# Nanobody substitutions at the surface of an archaeal N-acetyltransferase

Target, an N-acetyltransferase from a Hadesarchaea archaeon (possibly a single domain): MRVEKSREGNLQRYECWDTFTVAGFAVVRIDECVQILDINVRREWRGRGVGSGLLAAILDDFGDRRITAEVFEERLPWYERSGFRRVGEKGPLVVVEFSPSLTRKGASGNP

Starting binder, a 113-residue nanobody: DVQLVESGGGLVQPGGSLRLSCAASESIFSYFRYAWYRQGPGEQRELVAVIGYFGDAGYADSVKGRFTISRDNAKNMVYLLMSNLRPEDTAVYYCNRGSDGPWGQGTQVTVSS

Structure prediction before any mutation:
């Protein structure tokens, strides 16, 4: 499976492709900080690392920036394991934030 | 540009039902998460319901079990079925695509006995 990226204005889309179908996608808005508008995975592809692959692509592109998202509470543990922390609420959603580290740019590709 | 047009509001008695519609005129980037917001008199706008492209939905506690959000991706339509309406549901309802983007005029829902 591969991740394809496209940009339109201040929006960037990531698509994780199976051979013939989109298994999952993400959409981010790029302003003074980066906002993840959605990361979503087709039901039959859940639990196979598609979401984590999409988030990894976002962090590869924007991990030196502050990143926010408004997510369902049941998704909070997944975001926390990925380096986000809860910083607030917005209606039925929790607000999470990824704060960049100065060591991120110096991180090696060690396995 | 994307235009989101809300409709289906009206005056209804407590316990009644309404179905709101949101027509999106966009032809590209259809993966957006869509949401219904509402703003009552003198209140801040609040997120009421949200639905992802694959149909995953969430609701504010105040409307759980009474409201159902749905979408038809082929028609670029988002719906909010409101049941067992209460006076506190009185508000202007807005559709938006998962961001604090431009707001339309909304559709007024008034629940009054």
């Amino acid at each position: 499976m591969r991740v394809e990226k496209s940009r339109e204005g201040n929006l960037q889309r990531y698509e994780c492709w199976d051979t013939f179908t989109v298994a999952g996608f993400a959409v981010v808005r790029i302003d003074e900080c980066v906002q993840i508008l959605d990361i979503n995975v087709r039901r039959e592809w859940r639990g196979r690392g598609v979401g984590s692959g999409l988030l990894a692509a976002i962090l590869d592109d924007f991990g030196d920036r502050r990143i926010t998202a408004e997510v369902f509470e049941e998704r909070l543990p997944w975001y926390e394991r990925s380096g986000f922390r809860r910083v607030g609420e917005k209606g039925p959603l929790v607000v999470v934030e990824f704060s960049p580290s100065l060591t991120r740019k110096g991180a090696s590709g060690n396995p | 540009d994307v235009q989101l047009v809300e409709s289906g509001g009206g005056l209804v008695q407590p316990g009644g039902s309404l179905r709101l519609s949101c027509a999106a005129s966009e032809s590209i980037f259809s993966y957006f998460r869509y949401a219904w917001y509402r703003q009552g008199p003198g209140e801040q706008r609040e997120l009421v319901a949200v639905i992802g492209y694959f149909g995953d939905a969430g609701y504010a506690d105040s409307v759980k079990g009474r409201f159902t959000i749905s979408r038809d991706n082929a028609k670029n339509m988002v719906y909010l079925l409101m049941s067992n309406l209460r006076p506190e549901d009185t508000a202007v309802y807005y559709c938006n695509r998962g961001s604090d983007g431009p707001w339309g005029q909304g559709t007024q829902v008034t629940v009054s006995s």

The site lay mainly on the target's β-strands and adjoining loops. The binder's CDR1 loop covered target Leu11, Arg13, Phe25 and Val27 and reached Leu37, Asp38 and Glu70. Its CDR2 loop met target Phe25 and Asn40 to Arg42 and, together with framework Leu47, the patch formed by target Phe72, Pro92 and Leu93.

All structures and binding effects described here were predicted by computation, not measured. Residues are numbered sequentially along each chain, not by an antibody scheme. Every substitution was made in the binder, and each mutant was compared with the baseline, the best design up to that point.

## The CDR1 and CDR2 contact surface

For the Ala57→Leu mutant, predicted binding probably persisted unchanged. Alanine at this CDR2 position only grazed target Phe72, and leucine did no more, although binder Arg33 picked up a contact with that ring. The extra hydrophobic bulk apparently found little to cover, and the starting design remained the baseline.

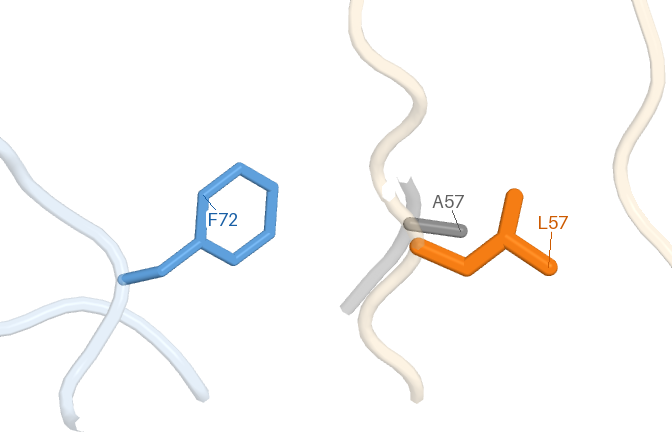
Ala57→Leu beside target Phe72, with the old side chain gray, the new one orange and target residues blue. Dashes in these pictures mark polar contacts in a single prediction; the text goes by what most predictions agree on, which may be fewer bonds.

The short version for Arg33→Asn was much worse predicted binding, and it was dropped. In CDR1, Arg33 had formed a salt bridge with target Asp38 and hydrogen bonds to the backbone of Leu37 and Glu70. The mutant could not be placed reliably on the target. Asparagine is polar but much shorter, and may have been unable to span this part of the site.

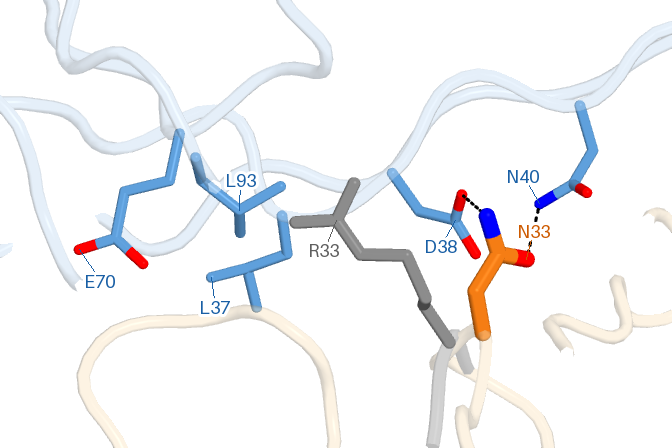
Arg33→Asn with target Leu37, Asp38 and Glu70.

The modelled complex bearing Tyr53→Arg was likely far looser than the baseline complex, which was retained. The CDR2 tyrosine had rested against target Phe25, whereas arginine left the binding mode uncertain. A flexible, charged side chain was presumably a poor replacement for a ring against this aromatic surface.

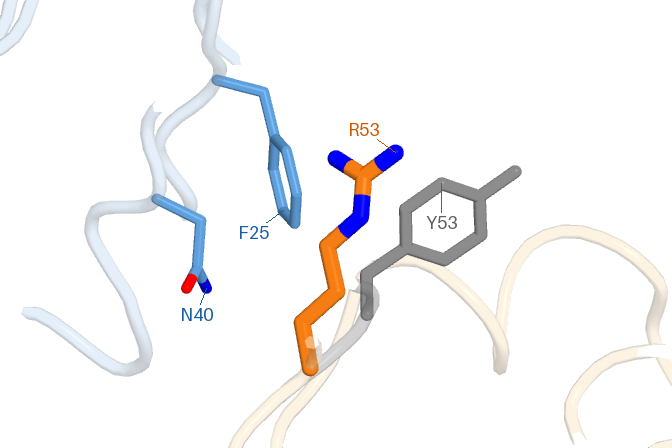
Tyr53→Arg with target Phe25 and Asn40.

With Phe32→Tyr, computed binding probably deteriorated, and phenylalanine was kept. This CDR1 ring had lain against target Leu11, Val27 and Leu37, and tyrosine no longer reached Leu37. The added hydroxyl may have displaced the ring, since these aliphatic side chains offer it no hydrogen-bond partner.

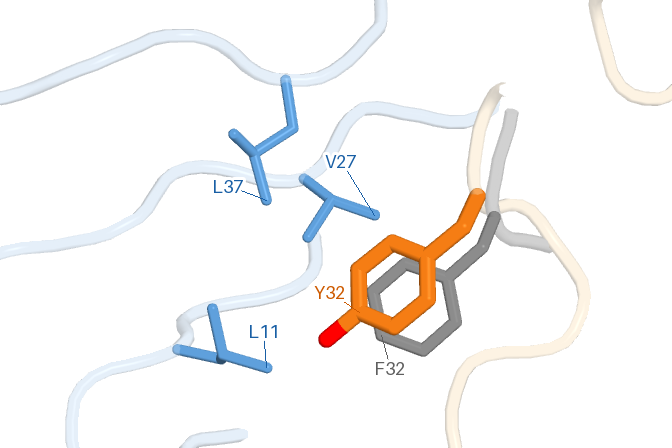
Phe32→Tyr with target Leu11, Val27 and Leu37.

For Phe54→Ala, the prediction was much weaker binding, so the baseline stood. The CDR2 phenylalanine had covered target Phe25, Asn40, Val41 and Arg42. No dependable arrangement emerged with alanine, whose methyl group could presumably replace little of that broad contact.

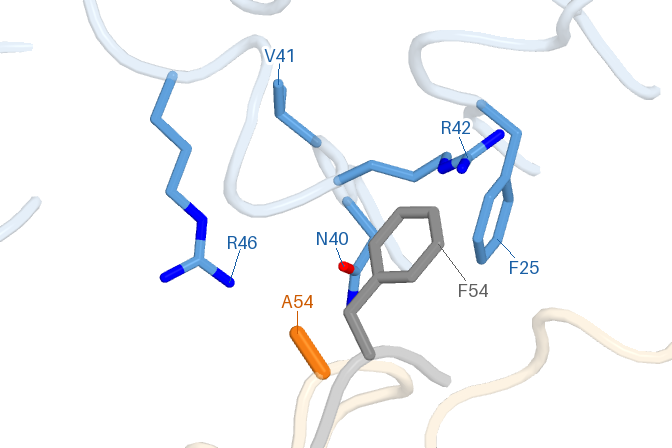
Phe54→Ala with target Phe25, Asn40, Val41 and Arg42.

The complex carrying Arg33→Asn, Phe54→Leu and Ala57→Thr together was predicted to be far looser, and the set was discarded. It gave up both the arginine at target Asp38 and the ring at target Phe25, and its orientation was unresolved. Arg33→Asn had done comparable damage alone, so little could be concluded about the other substitutions.

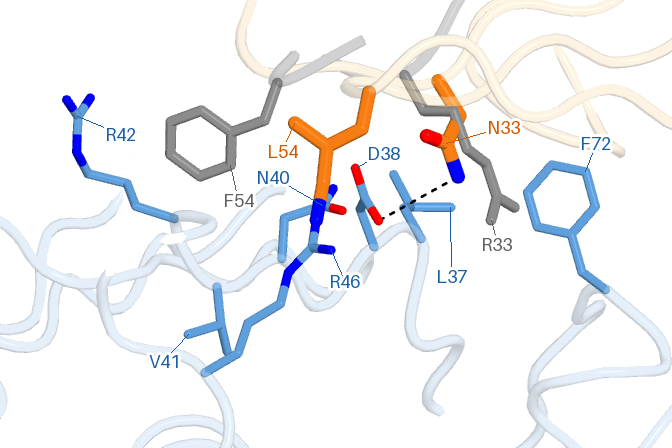
Phe54→Leu and Arg33→Asn with target Leu37, Asp38, Asn40, Val41 and Arg42.

In the Tyr53→Val mutant, modelled binding probably deteriorated sharply, and tyrosine stayed. The contact with target Phe25 again gave way to an uncertain binding mode. Valine is hydrophobic but short and β-branched. Taken with the arginine result, this suggested that the position needed a broad, flat side chain, and that neither length nor hydrophobicity sufficed.

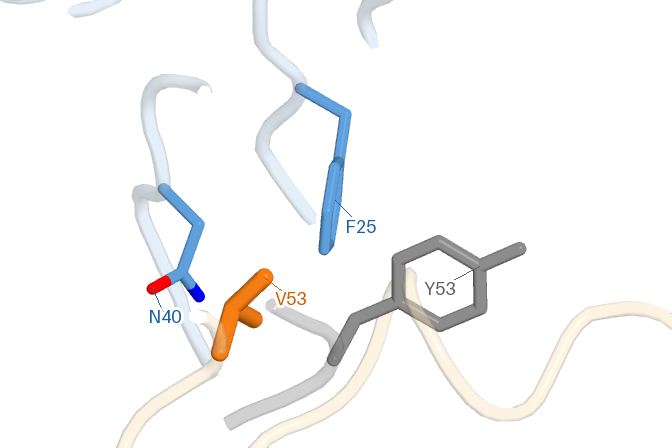
Tyr53→Val with target Phe25 and Asn40.

Ala57→Thr on its own came down to no likely change in predicted binding, and was not adopted. Threonine, like alanine, merely brushed target Phe72. A small polar group thus seemed as inconsequential here as the nonpolar leucine.

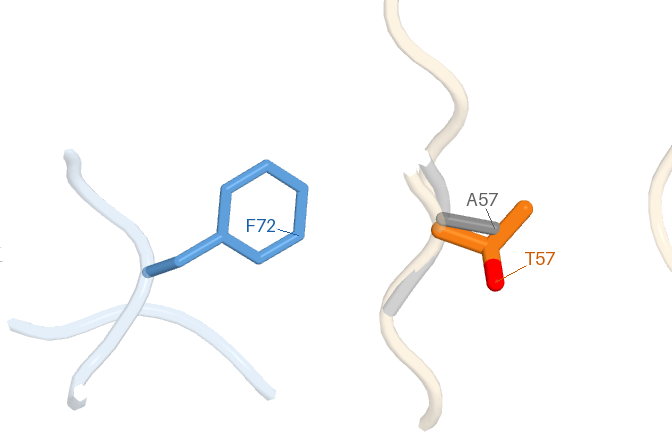
Ala57→Thr beside target Phe72.

## The target strands around Asp38 and Arg13

The complex bearing Gly52→Gln was computed to be tighter, and this mutant became the baseline. The CDR2 glycine had made only marginal contact with target Asp38 and Asn40. Glutamine hydrogen-bonded to both and to the Ile39 backbone, and also lay against Phe72. Its amide, which can both donate and accept hydrogen bonds, appeared to fill a vacant polar space.

The surrounding contacts shifted as well. The backbone of binder Tyr53 and Phe54 now bonded to target Asn40, while binder Asp56 exchanged its bond to Asn40 for a salt bridge with target Arg46. Binder Phe29 lost contact with target Arg13.

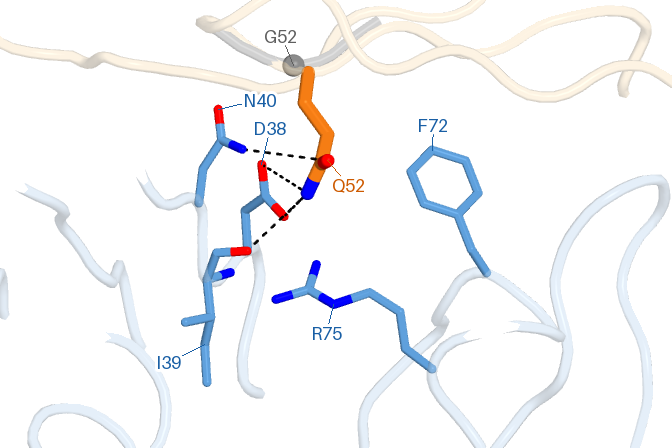
Gly52→Gln with target Asp38, Ile39, Asn40 and Phe72.

For Arg33→Met, predicted binding probably stayed as it was, and arginine was retained. In this baseline, Arg33 lay against target Asp38 and bonded to the Glu70 backbone, without its earlier salt bridge. Methionine kept only the Asp38 packing, while binder Ile28 and Phe29 gained contacts with target Arg13, and Phe29 also with Glu8. With Gln52 present, a long side chain seemed adequate even without a charge, although the new contacts may have compensated.

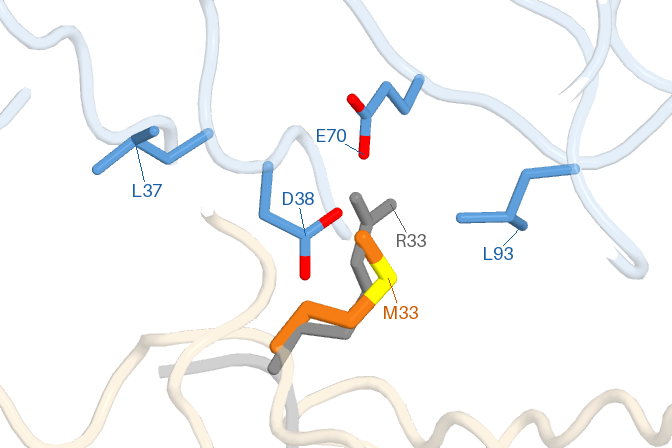
Arg33→Met with target Leu37, Asp38 and Glu70.

In brief, Tyr31→Trp gave better predicted binding, and it joined Gln52 in the baseline. The CDR1 tyrosine had by then packed only on target Phe25, whereas tryptophan spread across Glu8, Leu11, Arg13 and Val27. The larger indole could cover both hydrophobic side chains and the aliphatic stems of charged ones. This plausibly outweighed the loss of hydrogen bonds from binder Gln52 and the Phe54 backbone to target Asn40.

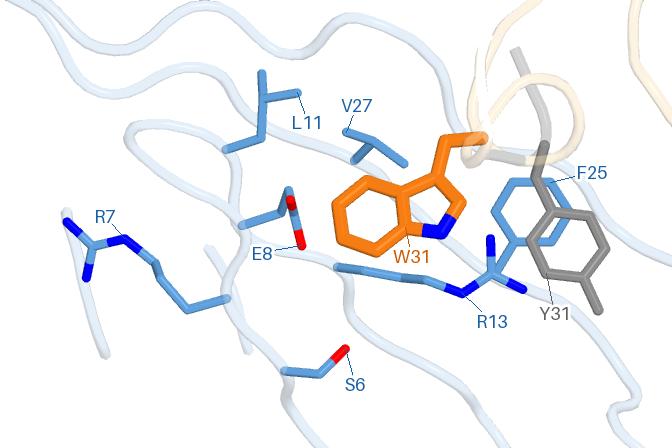
Tyr31→Trp with target Glu8, Leu11, Arg13, Phe25 and Val27.

The modelled complex with Gln52→Lys was likely no different in strength, so glutamine remained. Lysine formed a salt bridge with target Asp38 and preserved the Phe72 packing and the Ile39 backbone bond. It lost contact with Asn40, however, and binder Asp56 lost a salt bridge it had acquired with target Arg75. The gain and losses may have cancelled, with either long hydrogen-bond donor suiting the space.

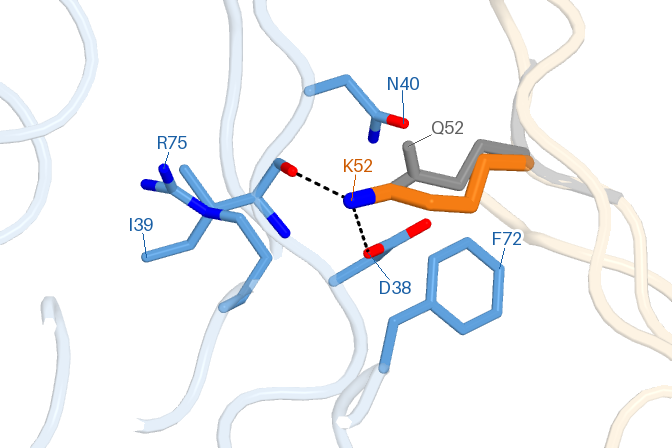
Gln52→Lys with target Asp38, Ile39, Asn40 and Phe72.

## CDR3 and the neighbouring loops

With Ser99→Gly, computed binding probably held steady, and the baseline was unchanged. This CDR3 serine had hydrogen-bonded to target Glu70 and touched Lys90, while glycine made no lasting contact. The bond evidently contributed little, perhaps because water could satisfy the same groups.

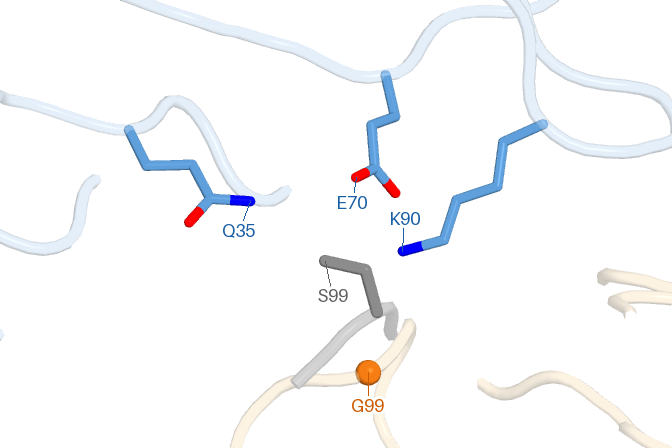
Ser99→Gly with target Gln35, Glu70 and Lys90.

The verdict on Phe54→Gln was worse predicted binding, and it was not carried forward. Of the phenylalanine's contacts with target Phe25, Asn40, Val41 and Arg42, glutamine kept only the last, and binder Gln52 also slipped off Asn40. Target Arg43 gained a hydrogen bond from the backbone at position 54 and a salt bridge with binder Asp56, which lost target Arg75. As with alanine, the missing ring was the likeliest cause, and new polar contacts did not make up for it.

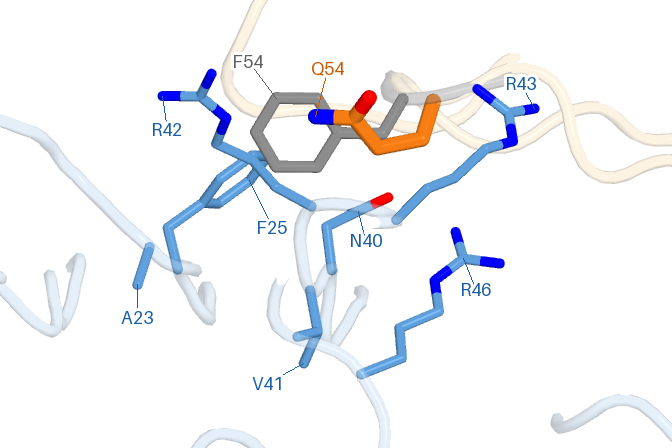
Phe54→Gln with target Phe25, Asn40, Val41, Arg42 and Arg43.

The complex bearing Arg33→Ser was expected to be far looser, and the mutant was set aside. Serine hydrogen-bonded to target Asp38 through both side chain and backbone, but arginine's packing there and its bond to the Glu70 backbone disappeared. Binder Val50 also lost contact with target Leu93. Since methionine had been tolerated and asparagine had not, reach and bulk appeared to matter more than hydrogen bonding alone.

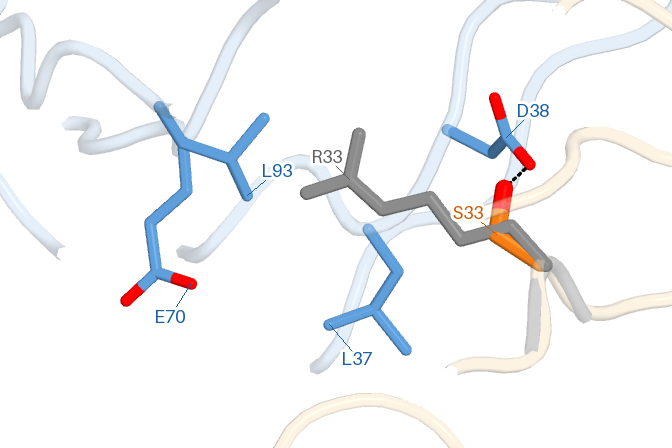
Arg33→Ser with target Leu37, Asp38, Glu70 and Leu93.

For the mutant combining Ser30→Phe, Trp31→Leu and Arg33→Met, predicted binding probably fell steeply, and none was adopted. Ser30 had skimmed target Arg13 and Phe25, and phenylalanine found no stable contact. Leu31 touched target Arg13 and Phe25 but abandoned Glu8, Leu11 and Val27, while Met33 kept only the Asp38 packing. Regained bonds to target Asn40 did not rescue the mutant. Methionine had been neutral before Trp31 was introduced, which pointed toward positions 30 and 31, but the effects could not be separated.

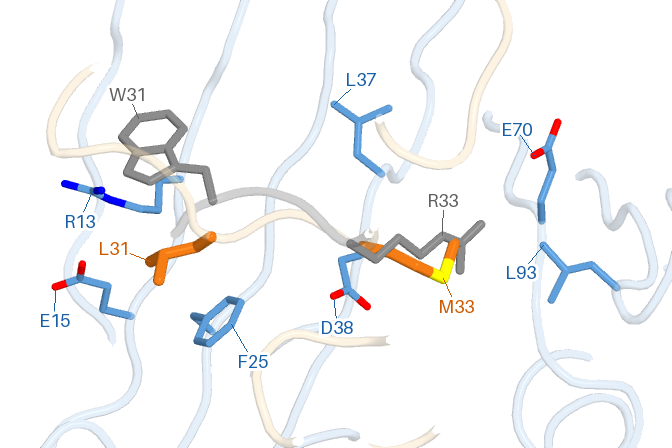
Trp31→Leu and Arg33→Met with target Arg13, Phe25, Asp38 and Glu70.

Ser30→Trp, Arg33→His and Asp56→Glu together amounted to much worse predicted binding, leaving the baseline in place. The substitutions added bulk near target Arg13, shortened the side chain at target Asp38, and lengthened the acid that had paired with target Arg46 and Arg75. No trustworthy binding mode resulted. Histidine's shorter reach fitted the earlier pattern at position 33, but any of the three could have contributed.

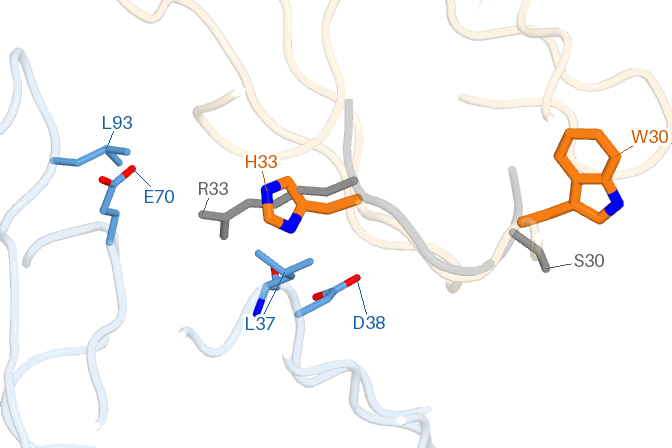
Arg33→His and Ser30→Trp with target Leu37, Asp38, Glu70 and Leu93.

The computed complex with Ala57→Tyr was likely about as tight as before, and alanine stayed. Even this large ring scarcely met target Phe72, and a new contact between binder Asp100 and target Leu37 brought no evident benefit. Together with leucine and threonine, it suggested that side chains at position 57 lay largely outside the interface.

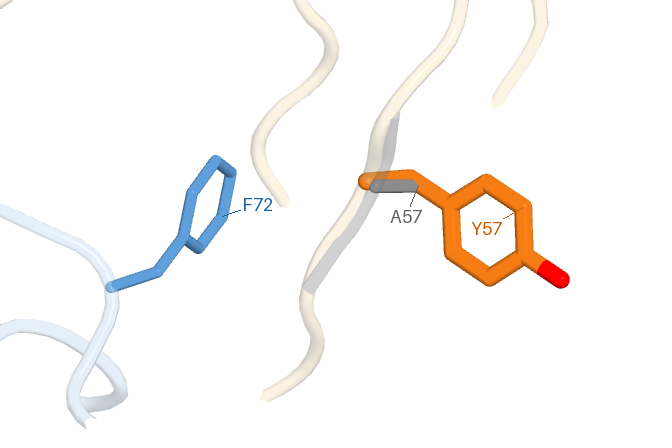
Ala57→Tyr beside target Phe72.

For the mutant with Phe54→Tyr, Gly58→Ala and Gly98→Leu, predicted binding probably improved, and all three were kept. Tyr54 preserved the ring's contacts with target Phe25, Asn40, Val41 and Arg42, and its backbone bonded to Asn40. In CDR2, Ala58 settled against target Phe72 and Pro92, which glycine had only approached. In CDR3, Leu98 reached target Leu93, where glycine had made no steady contact.

Binder Gln52 regained its bond to target Asn40, and binder Asp56 traded target Arg75 for Arg43 and touched Phe72, which binder Val50 left. Fuller coverage of the hydrophobic patch was a plausible explanation, but no substitution in this set was tested alone.

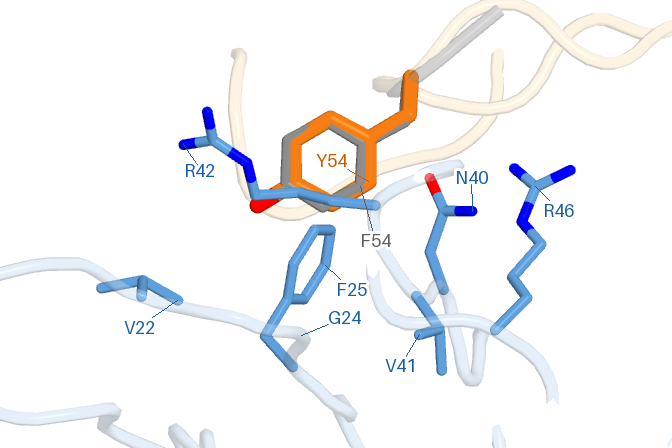
Phe54→Tyr with target Phe25, Asn40, Val41 and Arg42.

## The assembled interface

The best design carried Tyr31→Trp, Gly52→Gln, Phe54→Tyr, Gly58→Ala and Gly98→Leu. It was predicted to bind far better than the starting nanobody, with a confidently modelled interface in which binder Arg33 again formed a salt bridge with target Asp38.

Its sequence was: DVQLVESGGGLVQPGGSLRLSCAASESIFSWFRYAWYRQGPGEQRELVAVIQYYGDAAYADSVKGRFTISRDNAKNMVYLLMSNLRPEDTAVYYCNRLSDGPWGQGTQVTVSS

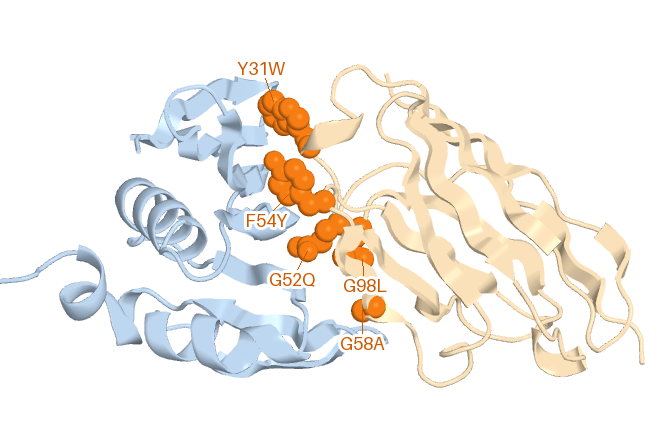
The whole final complex, with the target pale blue, the binder pale orange and side chains that differ from the start as orange spheres.

## What the target wants from a binder

The predictions favored aromatic side chains across the target's strands: tryptophan at binder position 31 over Glu8, Leu11, Arg13 and Val27, phenylalanine at 32 against Leu11 and Leu37, tyrosine at 53 on Phe25, and phenylalanine or tyrosine at 54 between Phe25 and Arg42. Beside target Asp38, they favored long side chains, with arginine at 33 (methionine was tolerated alongside Gln52) and glutamine or lysine at 52. Ala58 and Leu98 on the target's Phe72, Pro92 and Leu93 patch were supported only in combination with Tyr54. Binder Asp56 paired with target arginines, but its contribution was never isolated.

The predictions argued against short side chains at binder position 33, replacing the rings at 53 or 54 with nonaromatic groups, and adding a hydroxyl at 32. Bulky residues at 30 appeared only in poorly performing combinations and remained suspect, while the substitutions tried at 57 and 99 made little computed difference.